The target was bacterial shikimate kinase, which phosphorylates shikimate on the route to aromatic amino acids. Its site comprised several helices and loops, with exposed hydrophobic side chains among charged and polar ones.

Target sequence: MNKEKKNIFLIGFMGAGKSTIARAIKQKLGYPVVEMDERIVKEQGMPISKIFETYGELYFRELETKLIQSLNQQEPTIVSCGGGVAMRQENVDCMRDGGSVVFLTATPQTIYERVKNSTDRPLLNGHMNVAYISELMEVRRPKYEAAADILVATDGKTKEEIAEEIIGRLEE

Starting sequence of the 81-residue minibinder: MKFTEEEIKEKYIELIEEMLEEKEKLPKKLVKFLEDILEEVKEFNPDPSEVYFFLTMNADPFGLGDLEYKAKELYEESIEN

Co-folded model of the target and the binder:
């Protein structure tokens, strides 16, 4: 019989709105939200940078994998994934075993606008511009696309619209 | 309360210098941008959110995850006051 849990794993770049959208989905489905990095900090009793310093990067990456495995043994959960989670195939396989992987996409322009927020001045005197952000996003995009079950664009949409789109596509 | 503005500035400088210790492993465009930003941080007090975004967006794609989390944690401390 199908043993798959109905976890919803959100991946994507910083600025794509993973945490905001996770909360919007929770309001509609009633599932708990887990922020992976915050959960690891809570369970380890120390900041992640201290984990790296004390135990090394591989140890931290194993904590990420173990957390995904643990979440697959619990009730359906909305999971906001840390940026490195989808870069390891072991994690992708674990996420797909327990749920659906949703890549929240945004254009470099949208990410730039979200970061600059309440000011019109160029980020860092123009050093962090849209073209540069685009270059950085392309480094990771193939891995995010390969990990994802669905891609959901966030540009020009409210968090409620994005949450409804995710839920609707996952119910199909 | 935790750090003065000058202490936060020094910590951002340390983070950028730490990234530059790995410069032979980095794309040349990134090295140039880090060197330019280092001069900006030394001469100005840029908004912590801008520095945090810059360091995070650059650290993550290039496997500098330790520096990404250090930048995130410094930013969180900078807004506690």
């Amino acid at each position: 019989m199908n043993k798959e849990k109905k976890n919803i794993f959100l991946i994507g770049f910083m600025g794509a709105g993973k945490s905001t959208i996770a909360r919007a989905i929770k309001q509609k489905l009633g599932y708990p939200v887990v922020e992976m990095d915050e959960r690891i900090v809570k369970e380890q009793g120390m900041p992640i940078s201290k984990i790296f310093e004390t135990y090394g990067e591989l140890y931290f990456r194993e904590l990420e994998t173990k957390l995904i495995q643990s979440l697959n043994q619990q009730e359906p959960t909305i999971v906001s994934c840390g940026g490195g989670v989808a870069m390891r195939q072991e994690n992708v396989d674990c996420m797909r075993d327990g749920g659906s992987v949703v890549f929240l996409t945004a254009t470099p322009q949208t990410i730039y606008e979200r970061v600059k927020n309440s000011t019109d001045r160029p980020l860092l005197n123009g050093h962090m511009n849209v073209a540069y952000i685009s270059e950085l996003m392309e480094v990771r995009r193939p891995k995010y696309e390969a990990a994802a079950d669905i891609l959901v664009a966030t540009d020009g949409k409210t968090k409620e619209e994005i949450a409804e789109e995710i839920i609707g596509r996952l119910e199909e | 309360m935790k750090f003065t503005e000058e202490e936060i500035k020094e910590k951002y400088i340390e983070l950028i210098e730490e990234m530059l210790e790995e410069k032979e492993k980095l794309p040349k465009k990134l090295v140039k941008f880090l060197e330019d930003i280092l001069e900006e941080v030394k001469e100005f007090n840029p908004d912590p959110s801008e520095v945090y975004f810059f360091l995070t967006m650059n650290a993550d794609p290039f496997g500098l995850g330790d520096l990404e989390y250090k930048a995130k944690e410094l930013y969180e401390e900078s807004i506690e006051n």

Each design added swaps to the parent sequence, meaning the best binder up to that point. All structures and binding outcomes came from prediction, and none was measured.

## Design 1: I37L and M57Q

The predicted result of I37L and M57Q was poorer binding. In helix 2, L37 kept contact with target L124 but lost H127. In helix 3, M57 had packed against target M14 and L136, whereas Q57 only grazed F13, M14 and R140. A polar amide may have suited this hydrophobic patch poorly, although neither swap was tested alone.

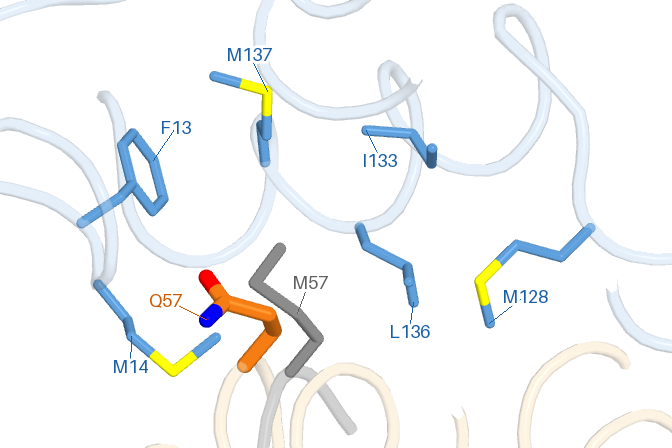
M57Q near target F13, M14 and L136, with the old side chain gray, the new one orange and target residues blue. Only one of the repeated predictions is pictured each time, with dashes for its possible hydrogen bonds; some don't hold up in repeat predictions, and the text doesn't count them.

## Design 2: K29R and D66P

With K29R and D66P applied, binding was predicted to remain about the same. R29 preserved the salt bridge from helix 2 to target E135, and in helix 4, P66 rested on target F52 as aspartate had.

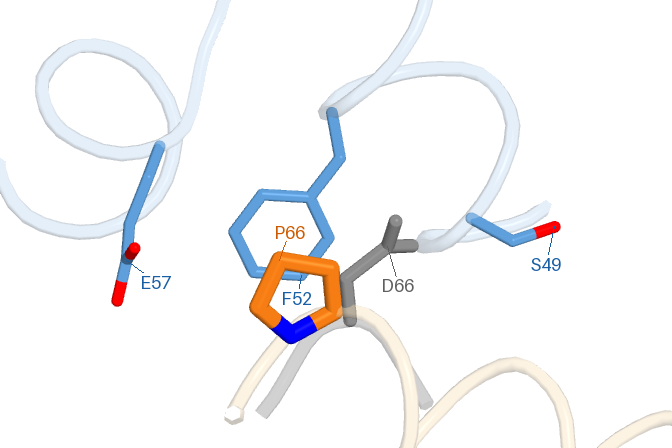
D66P beside target S49, F52 and E57.

## Design 3: F62Y and K72R

F62Y and K72R neither raised nor lowered predicted affinity appreciably. Y62, in helix 3, lost the phenylalanine's contact with target V139. R72, in helix 4, stayed positive, retaining the salt bridge to target D37 and adding packing against it.

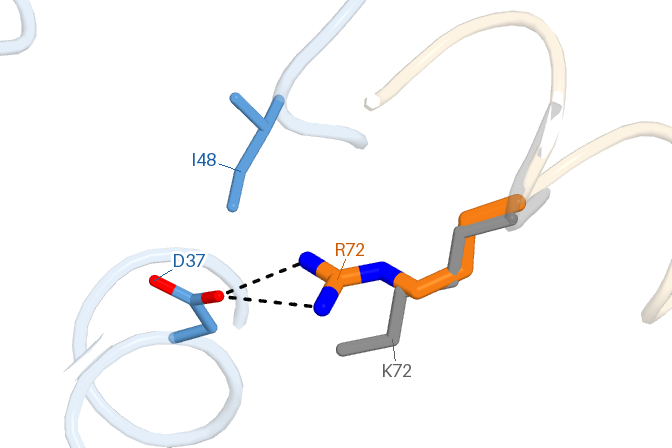
K72R beside target D37 and I48.

## Design 4: I37L and E73K

With I37L and E73K present, the binder's modelled hold loosened sharply, and no reliable bound arrangement emerged. In helix 4, E73 had hydrogen-bonded to target S49 and the backbone of I48 and S49. Lysine cannot replace a carboxylate as an acceptor. Because I37L had also appeared in the milder loss of design 1, E73K was the likelier cause.

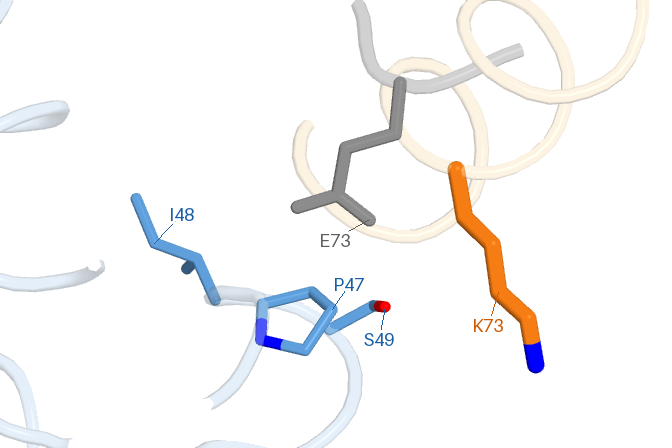
E73K near target P47, I48 and S49.

## Design 5: Y52K and T56V

Predicted affinity after Y52K and T56V stood above that of the parent sequence, and both swaps were carried forward. These helix 3 positions packed on target M14 before and after. Valine replaces threonine's hydroxyl with a methyl group, plausibly a better match for methionine, while lysine can pack through its aliphatic stem. Binder M57 also reached target M128, although binder K72 lost its salt bridge.

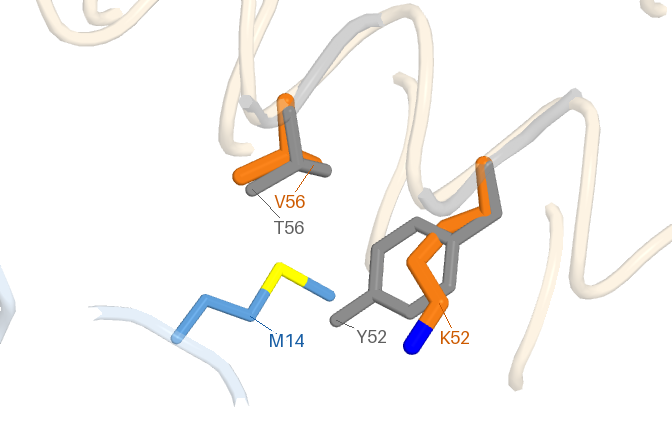
Y52K and T56V around target M14.

## Design 6: D47E and N58E

Together, D47E and N58E were predicted to be strongly detrimental. Lengthening the binder's loop residue D47 removed its hydrogen bond and packing with target N117. In helix 3, E58 still hydrogen-bonded to target Y132 but no longer packed on it. Binder contacts with target M14, I111 and M128 also dropped away, perhaps because the longer, charged residue unsettled the hydrophobic patch.

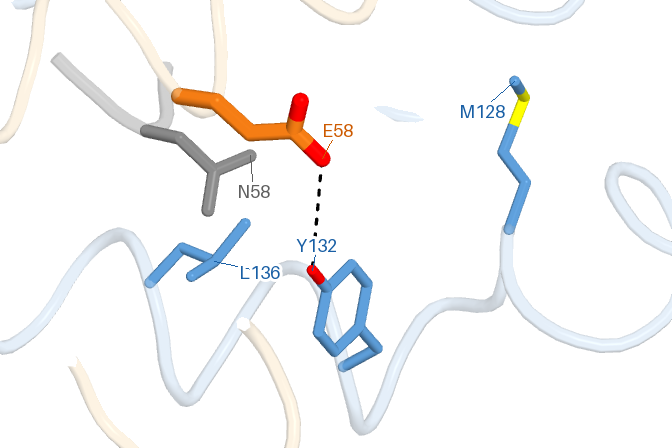
N58E near target M128, Y132 and L136.

## Design 7: I37V and F53G

I37V and F53G gave poorer predicted binding. V37 retained target L124 but not H127. The F53 ring in helix 3 had packed among target M14, I111, V115 and M128, whereas glycine scarcely reached M14 and V115. Emptying this pocket probably mattered, as may glycine's poor helix propensity.

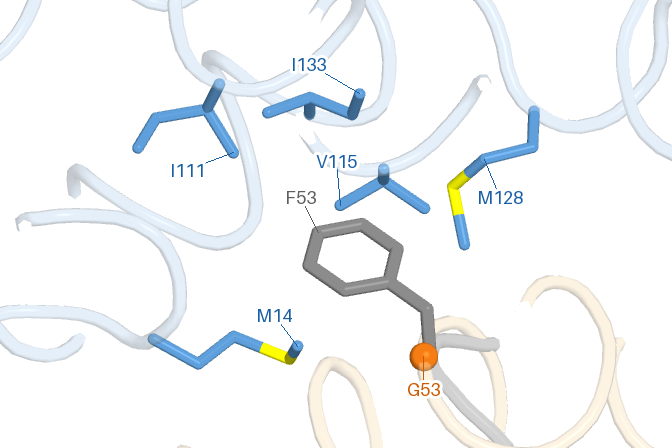
F53G among target M14, I111, V115 and M128.

## Design 8: P46V and D66L

When P46V and D66L were applied, predicted binding persisted largely unchanged. The binder's loop residue P46 had packed on target L124, which valine only brushed. L66 lay against target S49, F52 and E53, where aspartate had only skimmed F52, and binder K70 gained a salt bridge to target E53. The gains and the loss may have cancelled.

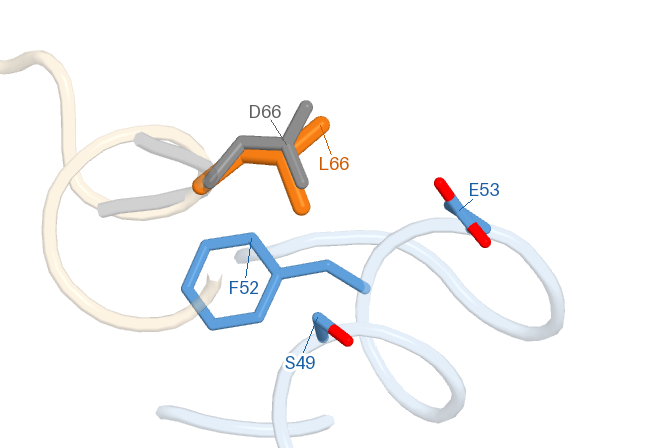
D66L beside target S49, F52 and E53.

## Design 9: D36H and E50I

D36H and E50I left computed affinity near that of the parent sequence. In helix 2, H36 packed on target H127 as aspartate had. In helix 3, I50 gave up a hydrogen bond to the target N117 backbone and contact with L124, but kept L123 and added V115 and T119. Nonpolar packing may have made up for the lost bond.

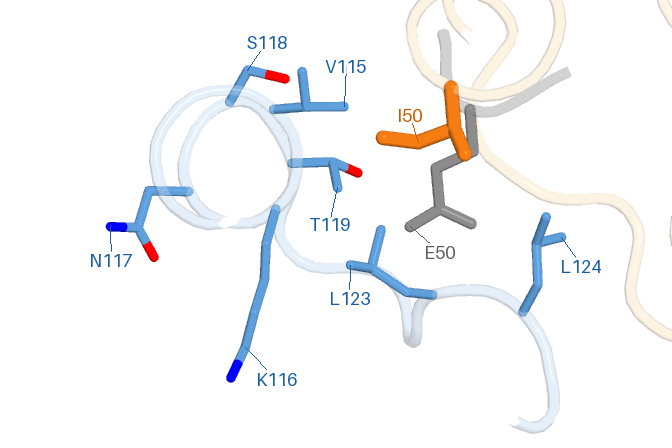
E50I near target V115, N117, T119, L123 and L124.

## Design 10: D36G and I37G

With D36G and I37G present, the modelled hold stayed about the same. G36 made only glancing contact with target H127, and G37 lost both L124 and H127. This part of helix 2 therefore seemed dispensable, pointing further toward the partner swaps in designs 1, 4 and 7.

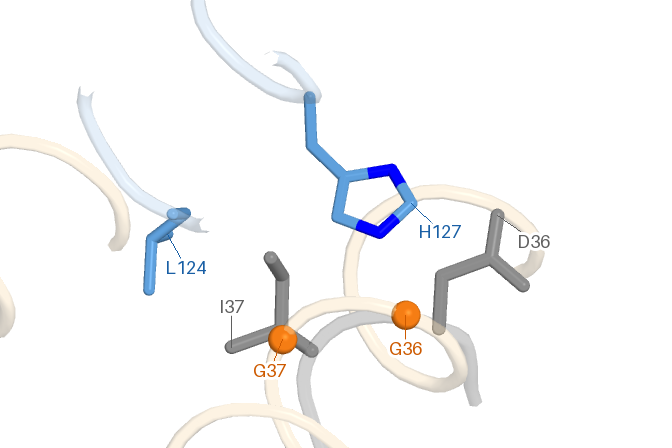
D36G and I37G near target L124 and H127.

## Design 11: E40L and Y69H

Predicted affinity after E40L and Y69H fell far below that of the parent sequence. In helix 2, L40 kept packing on target L124 and N125 but lost the salt bridge to R121. In helix 4, Y69 had hydrogen-bonded to target D37 and packed on D37, I48, F52 and F60; the shorter histidine reached only I48 and F52. Either lost polar anchor, or the reduced packing, could have been responsible.

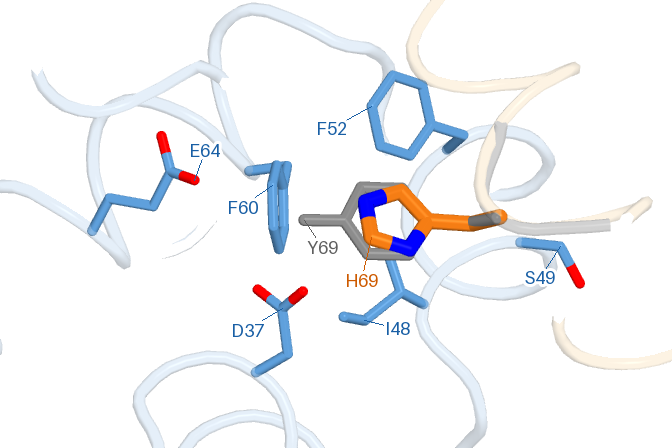
Y69H among target D37, I48, F52 and F60.

## Design 12: E50F and V56Y

E50F and V56Y were predicted to be highly unfavorable. F50 lost the bond to the target N117 backbone and packed on L123, L124 and M128, while Y56 remained on target M14. Design 9 had tolerated losing that bond, so aromatic bulk was a more plausible cause. Consistent with crowding, binder F54 and M57 lost target L124 and M128, respectively.

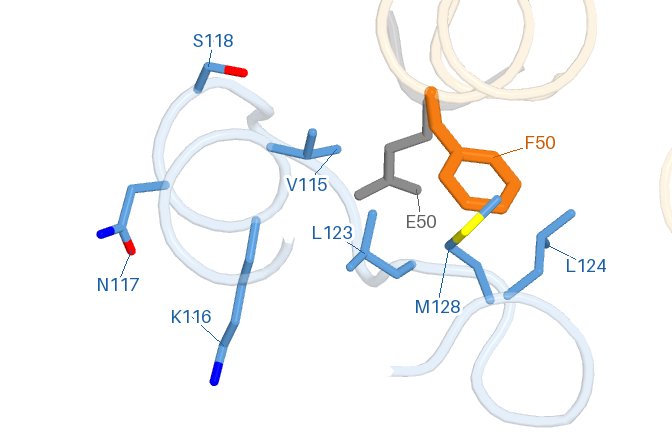
E50F near target N117, L123, L124 and M128.

## Design 13: D60Q and P61V

D60Q and P61V improved predicted binding and were both retained. In helix 3, Q60 packed on target R140 without aspartate's salt bridge or backbone hydrogen bond. V61 packed on target L136 and V139 as proline had, and binder F54 gained target I133. The contacts did not readily explain the improvement, though replacing proline may have relaxed the helix.

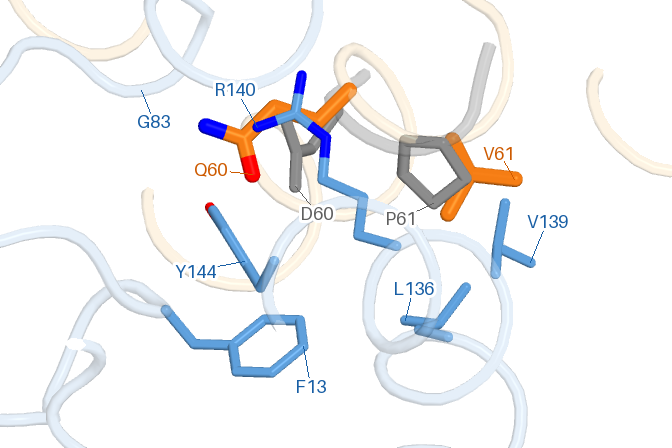
D60Q and P61V near target L136, V139 and R140.

## Design 14: L64V and D66L

With L64V and D66L applied, binding was predicted to strengthen, and both entered the parent sequence. The binder's loop position 64 made no stable target contact with either residue. L66 packed on target S49 and F52, and binder K70 again paired with target E53. D66L had given no net gain alongside P46V, so keeping P46 or reshaping the loop through V64 may have made the difference.

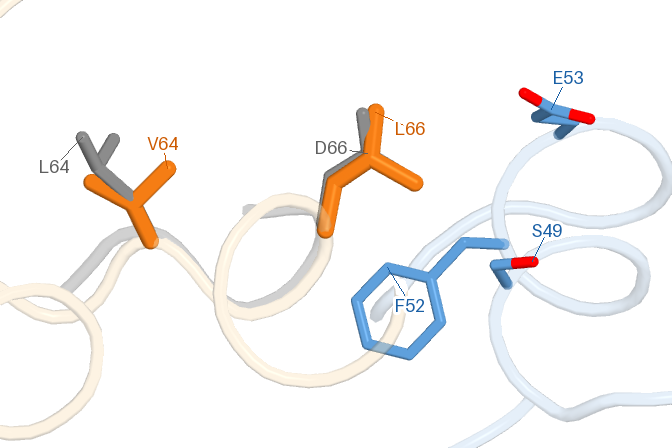
L64V and D66L, shown with target S49, F52 and E53.

## Design 15: K52F and K72T

K52F and K72T neither raised nor lowered modelled affinity appreciably. Binder F52 packed on target M14 as lysine had, and T72 gave up only a marginal contact with target D37. Binder E18 came close to the like-charged target E53 without evident cost.

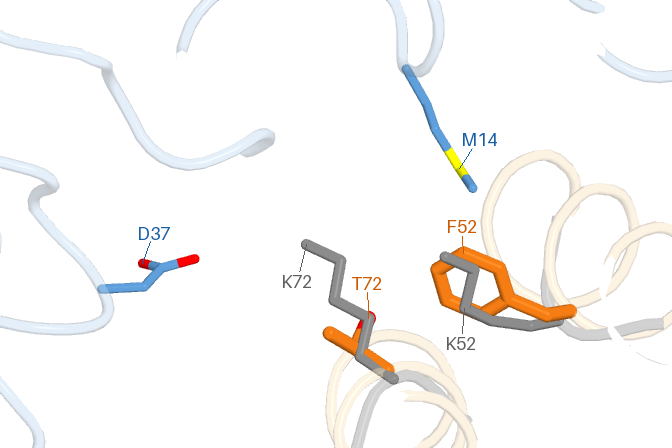
K52F and K72T with target M14 and D37.

## The final binder

Design 14 was the best overall, combining Y52K, T56V, D60Q, P61V, L64V and D66L. It was predicted to bind far better than the starting sequence, with a confidently modelled interface.

Final sequence: MKFTEEEIKEKYIELIEEMLEEKEKLPKKLVKFLEDILEEVKEFNPDPSEVKFFLVMNAQVFGVGLLEYKAKELYEESIEN

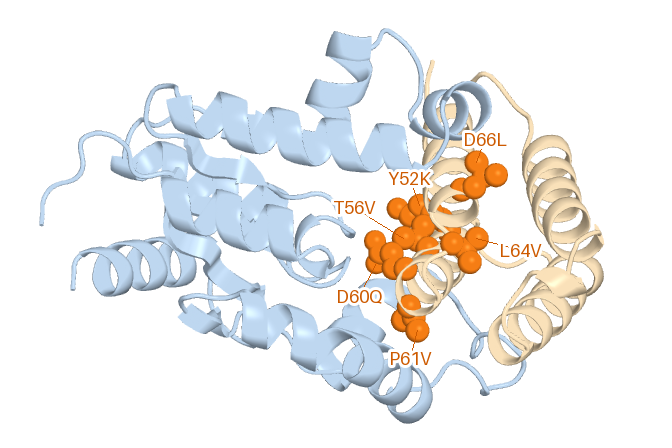
The final complex, with the target pale blue, the binder pale orange and side chains differing from the start shown as orange spheres.

Although swaps were always paired, the predictions favored a hydrophobic face on binder helix 3. This comprised aromatic F53 and F54 against the target patch around I111, V115 and Y132, compact V56 on target M14, and M57 and V61 on target L136. Binder N58 supplied a hydrogen bond to target Y132, and neutral Q60 sufficed against target R140. On helix 4, they favored L66 on target F52, Y69 reaching target D37, K70 opposite target E53, and acidic E73 at target I48 and S49.

Binder positions 36, 37 and 72 appeared permissive, and position 52 accepted lysine or an aromatic ring. The predictions argued against designs that emptied position 53, made 57 polar, shortened 69 while removing the charge at 40, reversed the charge at 73, put glutamate at both 47 and 58, or crowded 50 and 56 with aromatic side chains.